# Minibinder variants against ribosome-binding factor A

The target was ribosome-binding factor A from Bacteroidota.

Target sequence: MESKRQQKYSKLIQKELGEIFQKEGRAIVGQAMVTVTRVLMSPDLALAKINLSFLLGDNTVLFDKVENNKGQIRKFLGRRIGKSVRIIPELAFFLDESAAYAQHMDGVISKLSIPEAPEEDEDEEDED

Starting binder: SNRILIMAIKARLMLRQVLELNKGEEDEDSKEMRAFYAEGGRTVVAELRELGASEEIIRSVERLVEKVEQ

Modelled complex:
Amino acid sequence: MESKRQQKYSKLIQKELGEIFQKEGRAIVGQAMVTVTRVLMSPDLALAKINLSFLLGDNTVLFDKVENNKGQIRKFLGRRIGKSVRIIPELAFFLDESAAYAQHMDGVISKLSIPEAPEEDEDEEDED
Amino acid sequence: SNRILIMAIKARLMLRQVLELNKGEEDEDSKEMRAFYAEGGRTVVAELRELGASEEIIRSVERLVEKVEQ
Repeated sequence: MESKRQQKYSKLIQKELGEIFQKEGRAIVGQAMVTVTRVLMSPDLALAKINLSFLLGDNTVLFDKVENNKGQIRKFLGRRIGKSVRIIPELAFFLDESAAYAQHMDGVISKLSIPEAPEEDEDEEDED
Repeated sequence: SNRILIMAIKARLMLRQVLELNKGEEDEDSKEMRAFYAEGGRTVVAELRELGASEEIIRSVERLVEKVEQ
């Protein structure tokens, strides 16, 4: 189970990496789009496990581009948080292709503003 | 159908994340970044139409594109 310290770091890293990909991602993945869907910190806060999701391109090709730029991405992260944290974690990227995880995150986020799930056949649900 | 659902959910998550991480930012870099993601969102909408997605699914993504671009 994650401690409160791990959860706080995970939220920080997810926010900062999300912004890095939004602002610097074009140089890495071109016209494709990349999203950080999950960050899980190790207990010693030295390793961040980062799940990535992609649109508008081949997932494997795009993931390899991110992997090839891990050093630069960590450098960007260090510039953004280096004064706020004691250590900059090593980054381990994982490709997130799960529809179930995507639906989970959509449900969590939609409690803030309510876009519905996009499946047409299920828009009417069960007609009971 | 699974492909349409996955594409739409990913697009909505991505666009919502743009809104959340950039809330209140109005400098030129933030505006340019939002325009880039709005353009990406429009590309996803076009692909969803080609795959035969329902109008309701398409509109759920389009609404977020509009918010991102504002």

All structures and binding outcomes here were predicted by computer, not measured.

Trial 1. N22R+E56D changed the binder's Asn22, which hydrogen-bonded to target Gln22 from helix 1, and Glu56, which had no stable contact from helix 3. The pair was predicted to reduce affinity and was dropped. The variant could not be placed reliably on the target. A long arginine may have spoiled the hydrogen bond, but neither mutation was tested alone.

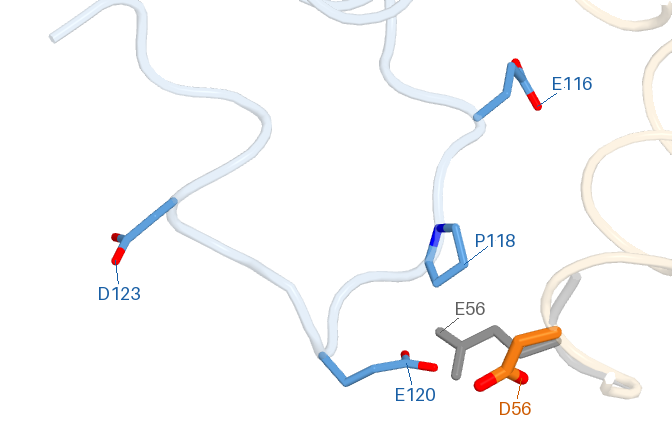
E56D with target Glu116, Pro118, Glu120 and Asp123, showing the old side chain in gray, the new one in orange and target residues in blue. Each close-up shows one of several predicted models, with close polar atoms joined by dashes; some don't hold up in repeat predictions, and the text doesn't count them.

Trial 2. E56K reversed the charge of that same unengaged glutamate. I read the prediction as a non-event for binding, and the start remained the running best. Lys56 only grazed target Ser113. This tolerance suggested that N22R had been the likelier problem in trial 1.

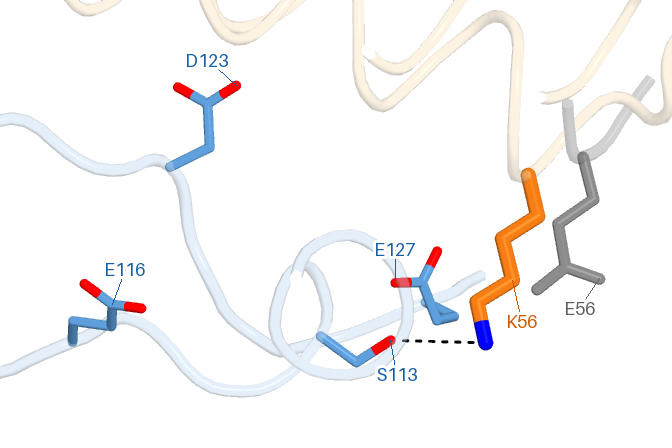
E56K with target Ser113, Glu116, Asp123 and Glu127.

Trial 3. I6L reshaped a helix 1 side chain that had no lasting target contact. The binder was expected to bind much as before, so Ile6 stayed. Leu6 brushed target Ala102, and binder Gln17 gained a hydrogen bond to target Thr35, apparently to little effect.

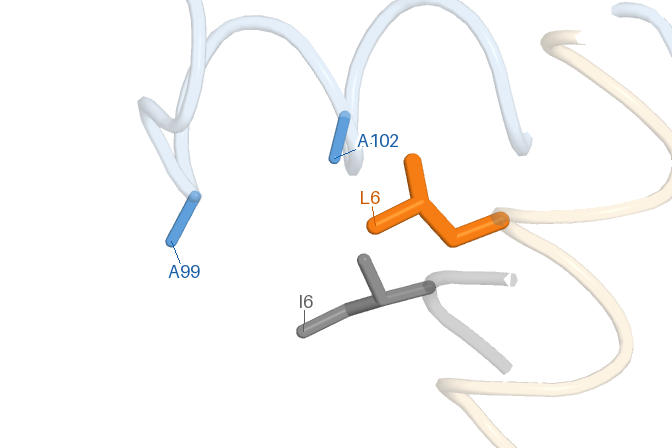
I6L with target Ala99 and Ala102.

Trial 4. D29E lengthened an acidic side chain in helix 2 that had no regular partner on the target. Predicted affinity rose, making this the running best. The binder shifted, and Glu29 lay near the similarly charged target Glu24, a contact that did not explain the gain.

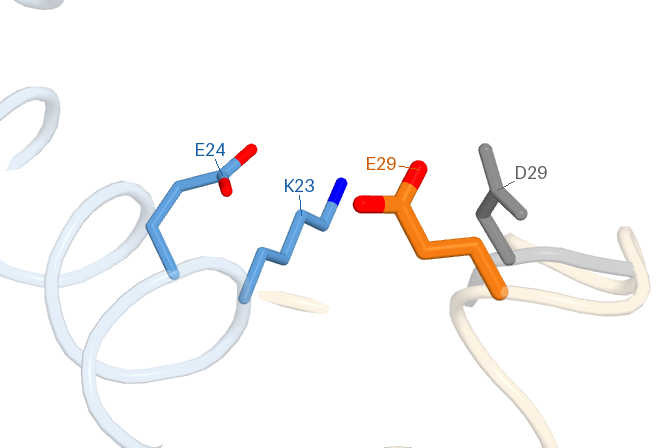
D29E with target Lys23 and Glu24.

Trial 5. Y37M replaced the helix 2 tyrosine that rested against target Gln22 and Met33. This was modelled as an affinity-reducing change and was discarded. Met37 only skimmed target Met33 in a shifted complex, although binder Gln17 gained a hydrogen bond to target Thr35. A flexible methionine probably could not cover the surface as the broad ring had.

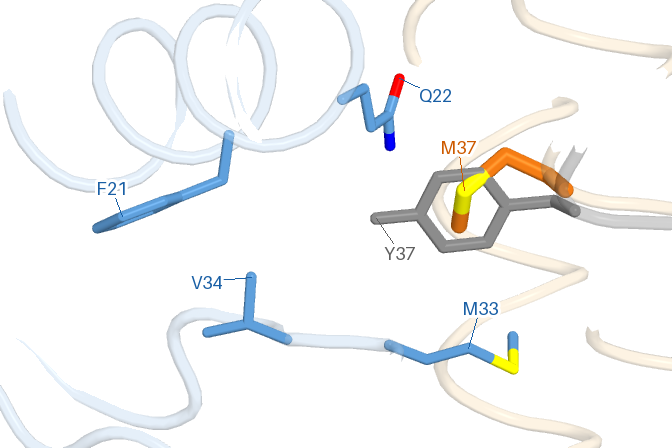
Y37M with target Phe21, Gln22, Met33 and Val34.

Trial 6. E25K+M33V altered a binder loop and helix 2. Glu25 had formed a salt bridge with target Lys23 while sitting near the negative target Glu19, and binder Met33 had leaned on target Gln22. The prediction was a large gain for binding, and both mutations joined the running best. Lys25 paired with target Glu19, despite lying near the positive Lys23, while Val33 touched target Gln22 and Lys23. Relief of acidic repulsion and snugger packing were both plausible causes, and the trial could not separate them.

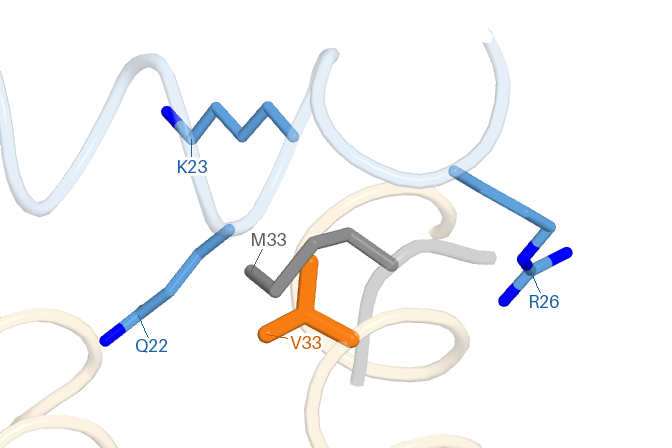
M33V with target Gln22, Lys23 and Arg26.

Trial 7. R16K shortened a basic helix 1 residue that lightly touched target Leu112. The model suggested about the same binding as before, and Arg16 was retained. The binder moved and Lys16 found no stable partner, so the light contact had probably contributed little.

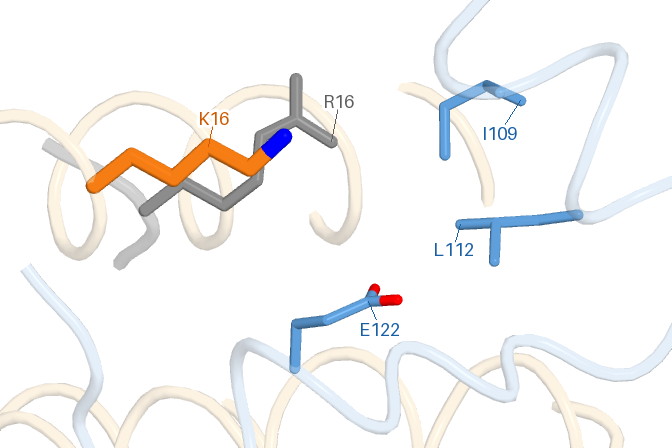
R16K with target Ile109, Leu112 and Glu122.

Trial 8. K23E+V33P changed the binder's loop residue Lys23, which had no lasting contact, and Val33, which lay against target Gln22 and Lys23. Computed affinity fell, and neither was kept. Glu23 remained unengaged, while Pro33 held only the Gln22 contact. Binder Glu29 left target Lys23 and Glu24, though binder Glu32 gained a salt bridge to target Arg26 and Gln17 a hydrogen bond to target Thr35. Proline may have disturbed helix 2, but the charge reversal could also have mattered.

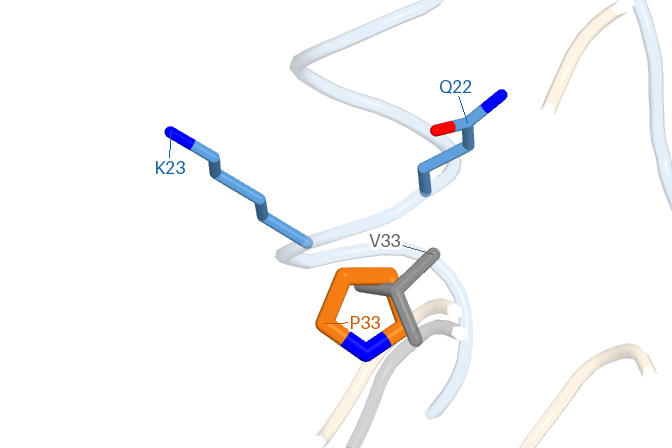
V33P with target Gln22 and Lys23.

Trial 9. K25R replaced the loop lysine that bridged to target Glu19 beside target Lys23. The change was predicted to be affinity-neutral, and Lys25 stayed. In the shifted complex, Arg25 remained near target Lys23 without the salt bridge, and binder Glu29 moved away from target Glu24. That particular bridge therefore seemed dispensable.

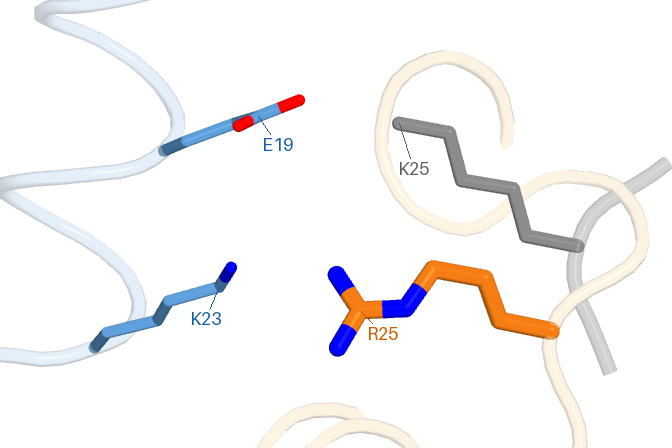
K25R with target Glu19 and Lys23.

Trial 10. K10F put a ring in helix 1 where lysine had hydrogen-bonded to the backbone of target Phe54 and touched Leu55. As I see the prediction, it made little difference to binding, and it was not carried forward. The binder shifted, with Phe10 against target Thr37, Ser53, Leu55 and Asp96, and Gln17 bonded to target Thr35. Broader packing may have offset the lost hydrogen bond.

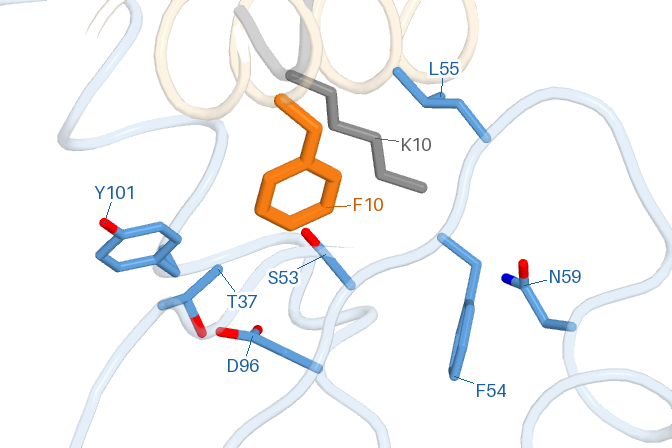
K10F with target residues including Thr37, Ser53, Phe54, Leu55 and Asp96.

Trial 11. V18A trimmed a helix 1 valine in glancing contact with target Gln22. The variant was expected to bind less tightly, so Val18 remained. Ala18 still grazed that glutamine, and binder Gln17 added hydrogen bonds to target Gln22 and Thr35. The contacts did not account for the loss.

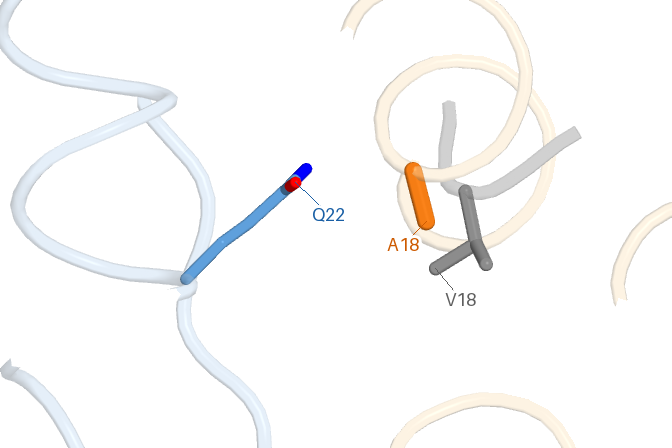
V18A with target Gln22.

Trial 12. I6K placed a charge in helix 1 where isoleucine had no settled contact. Predicted affinity held steady, and the running best was unchanged. Lys6 found no partner either. As with leucine earlier, the position seemed too peripheral to matter much.

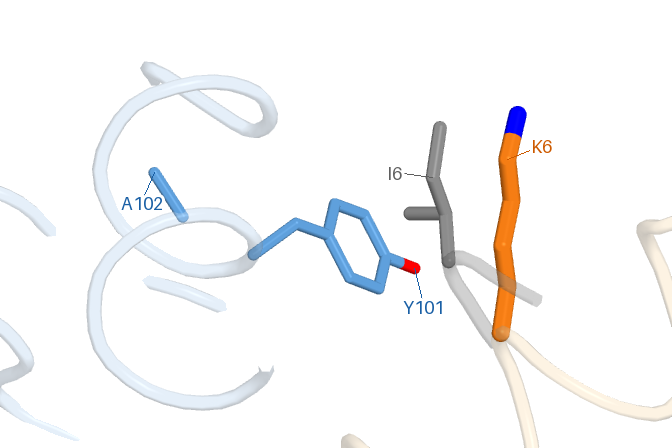
I6K with target Tyr101 and Ala102.

Trial 13. L5Y+R59E changed Leu5 in helix 1 and Arg59 in helix 3, neither of which consistently met the target. The pair was computed to be about neutral for affinity and was left behind. The binder shifted and Tyr5 settled against target Ile109, while Glu59 stayed free. An added contact evidently did not guarantee a gain.

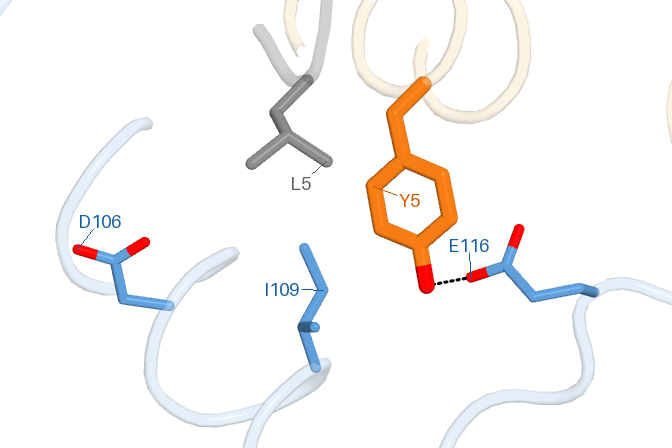
L5Y with target Asp106, Ile109 and Glu116.

Trial 14. E20P substituted proline for a helix 1 glutamate with no stable target contact. The prediction amounted to a heavy loss for binding, and Glu20 stayed. Pro20 was also unengaged, but the binder moved. Its Gln17 traded a hydrogen bond to the backbone of target Val36 for one to Thr35, and its Leu21 lost target Lys15 and Gly18. Proline lacks the backbone hydrogen that helices rely on, so it probably distorted this stretch and displaced its neighbours.

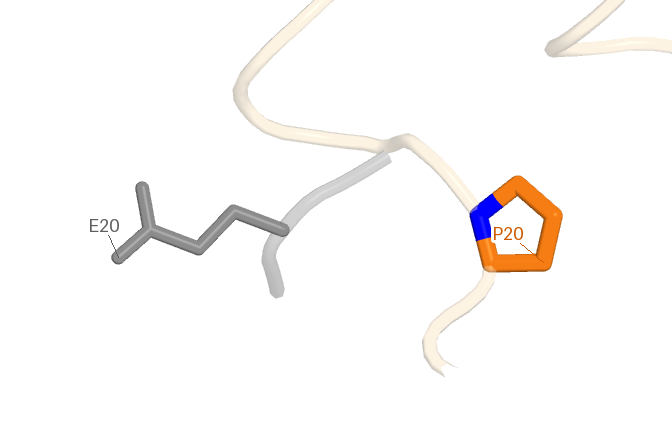
E20P, with the old binder laid onto the new pose and no target residue near enough to draw.

Trial 15. L21N+G40W changed Leu21 in helix 1, which nestled against target Lys15, Gly18, Glu19 and Gln22, and Gly40 in helix 2, which skimmed target Met33 and Leu56. The variant was predicted to bind far less tightly and was rejected. No reliable bound arrangement emerged. Polar asparagine may have sacrificed the leucine's packing, bulky tryptophan may have crowded the interface, or both.

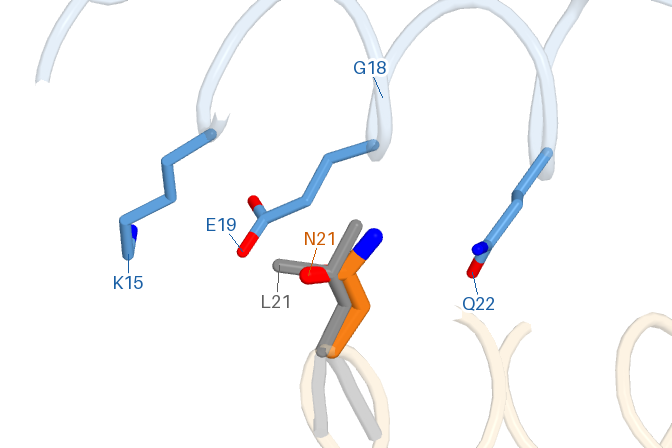
L21N, laid onto the earlier design's pose, with target Lys15, Gly18, Glu19 and Gln22.

Trial 16. M14A cut back a helix 1 methionine that lay across target Met33, Val34, Thr35 and Leu55. Modelled affinity rose, and the variant became the running best. Ala14 only brushed target Met33 and Thr35, but the binder resettled, bringing Ile9 against target Ala102, Leu15 against target Met33 and Gln17 against target Thr35, while Leu21 left target Gln22. The smaller side chain may have let the surrounding helix fit better.

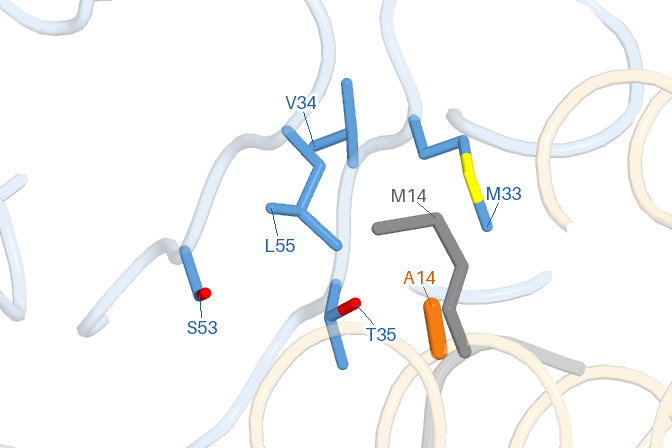
M14A with target Met33, Val34, Thr35, Ser53 and Leu55.

The overall best design carried M14A+E25K+D29E+M33V. It had a confidently modelled interface and was predicted to bind far better than the start.

Final binder: SNRILIMAIKARLALRQVLELNKGKEDEESKEVRAFYAEGGRTVVAELRELGASEEIIRSVERLVEKVEQ

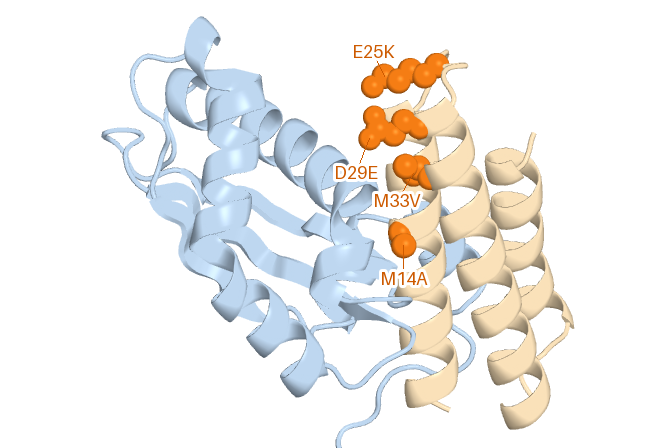
The final complex, with the target in pale blue, the binder in pale orange and side chains that differ from the start as orange spheres.

For this target, the predictions favored an interface built on two binder helices. In helix 1, Leu21 supplied nonpolar packing against target Lys15, Gly18 and Glu19, while Ile9 and Leu13 met target Ala102 and Leu15 met target Met33. The amides of Gln17 and Asn22 hydrogen-bonded to the target's Val36 backbone and Gln22, respectively, and the positive Arg12 and Arg16 paired with target Asp106. Small alanine was preferred to methionine at binder position 14, yet valine beat alanine at 18, and position 10 accepted lysine or phenylalanine.

In the binder's loop and helix 2, the predictions favored a positive residue at 25, near target Glu19, together with valine at 33, plus glutamate at 29. The ring of Tyr37 covered target Gln22 and Met33, Phe36 lay against target Arg26 and Gln31, and Thr43 and Val44 met target Leu56. The changes to avoid were proline in the contacting helices, loss of the Tyr37 ring and trimming of Val18. Paired mutations also cast suspicion on a polar residue at binder position 21, arginine at 22 and a bulky side chain at 40.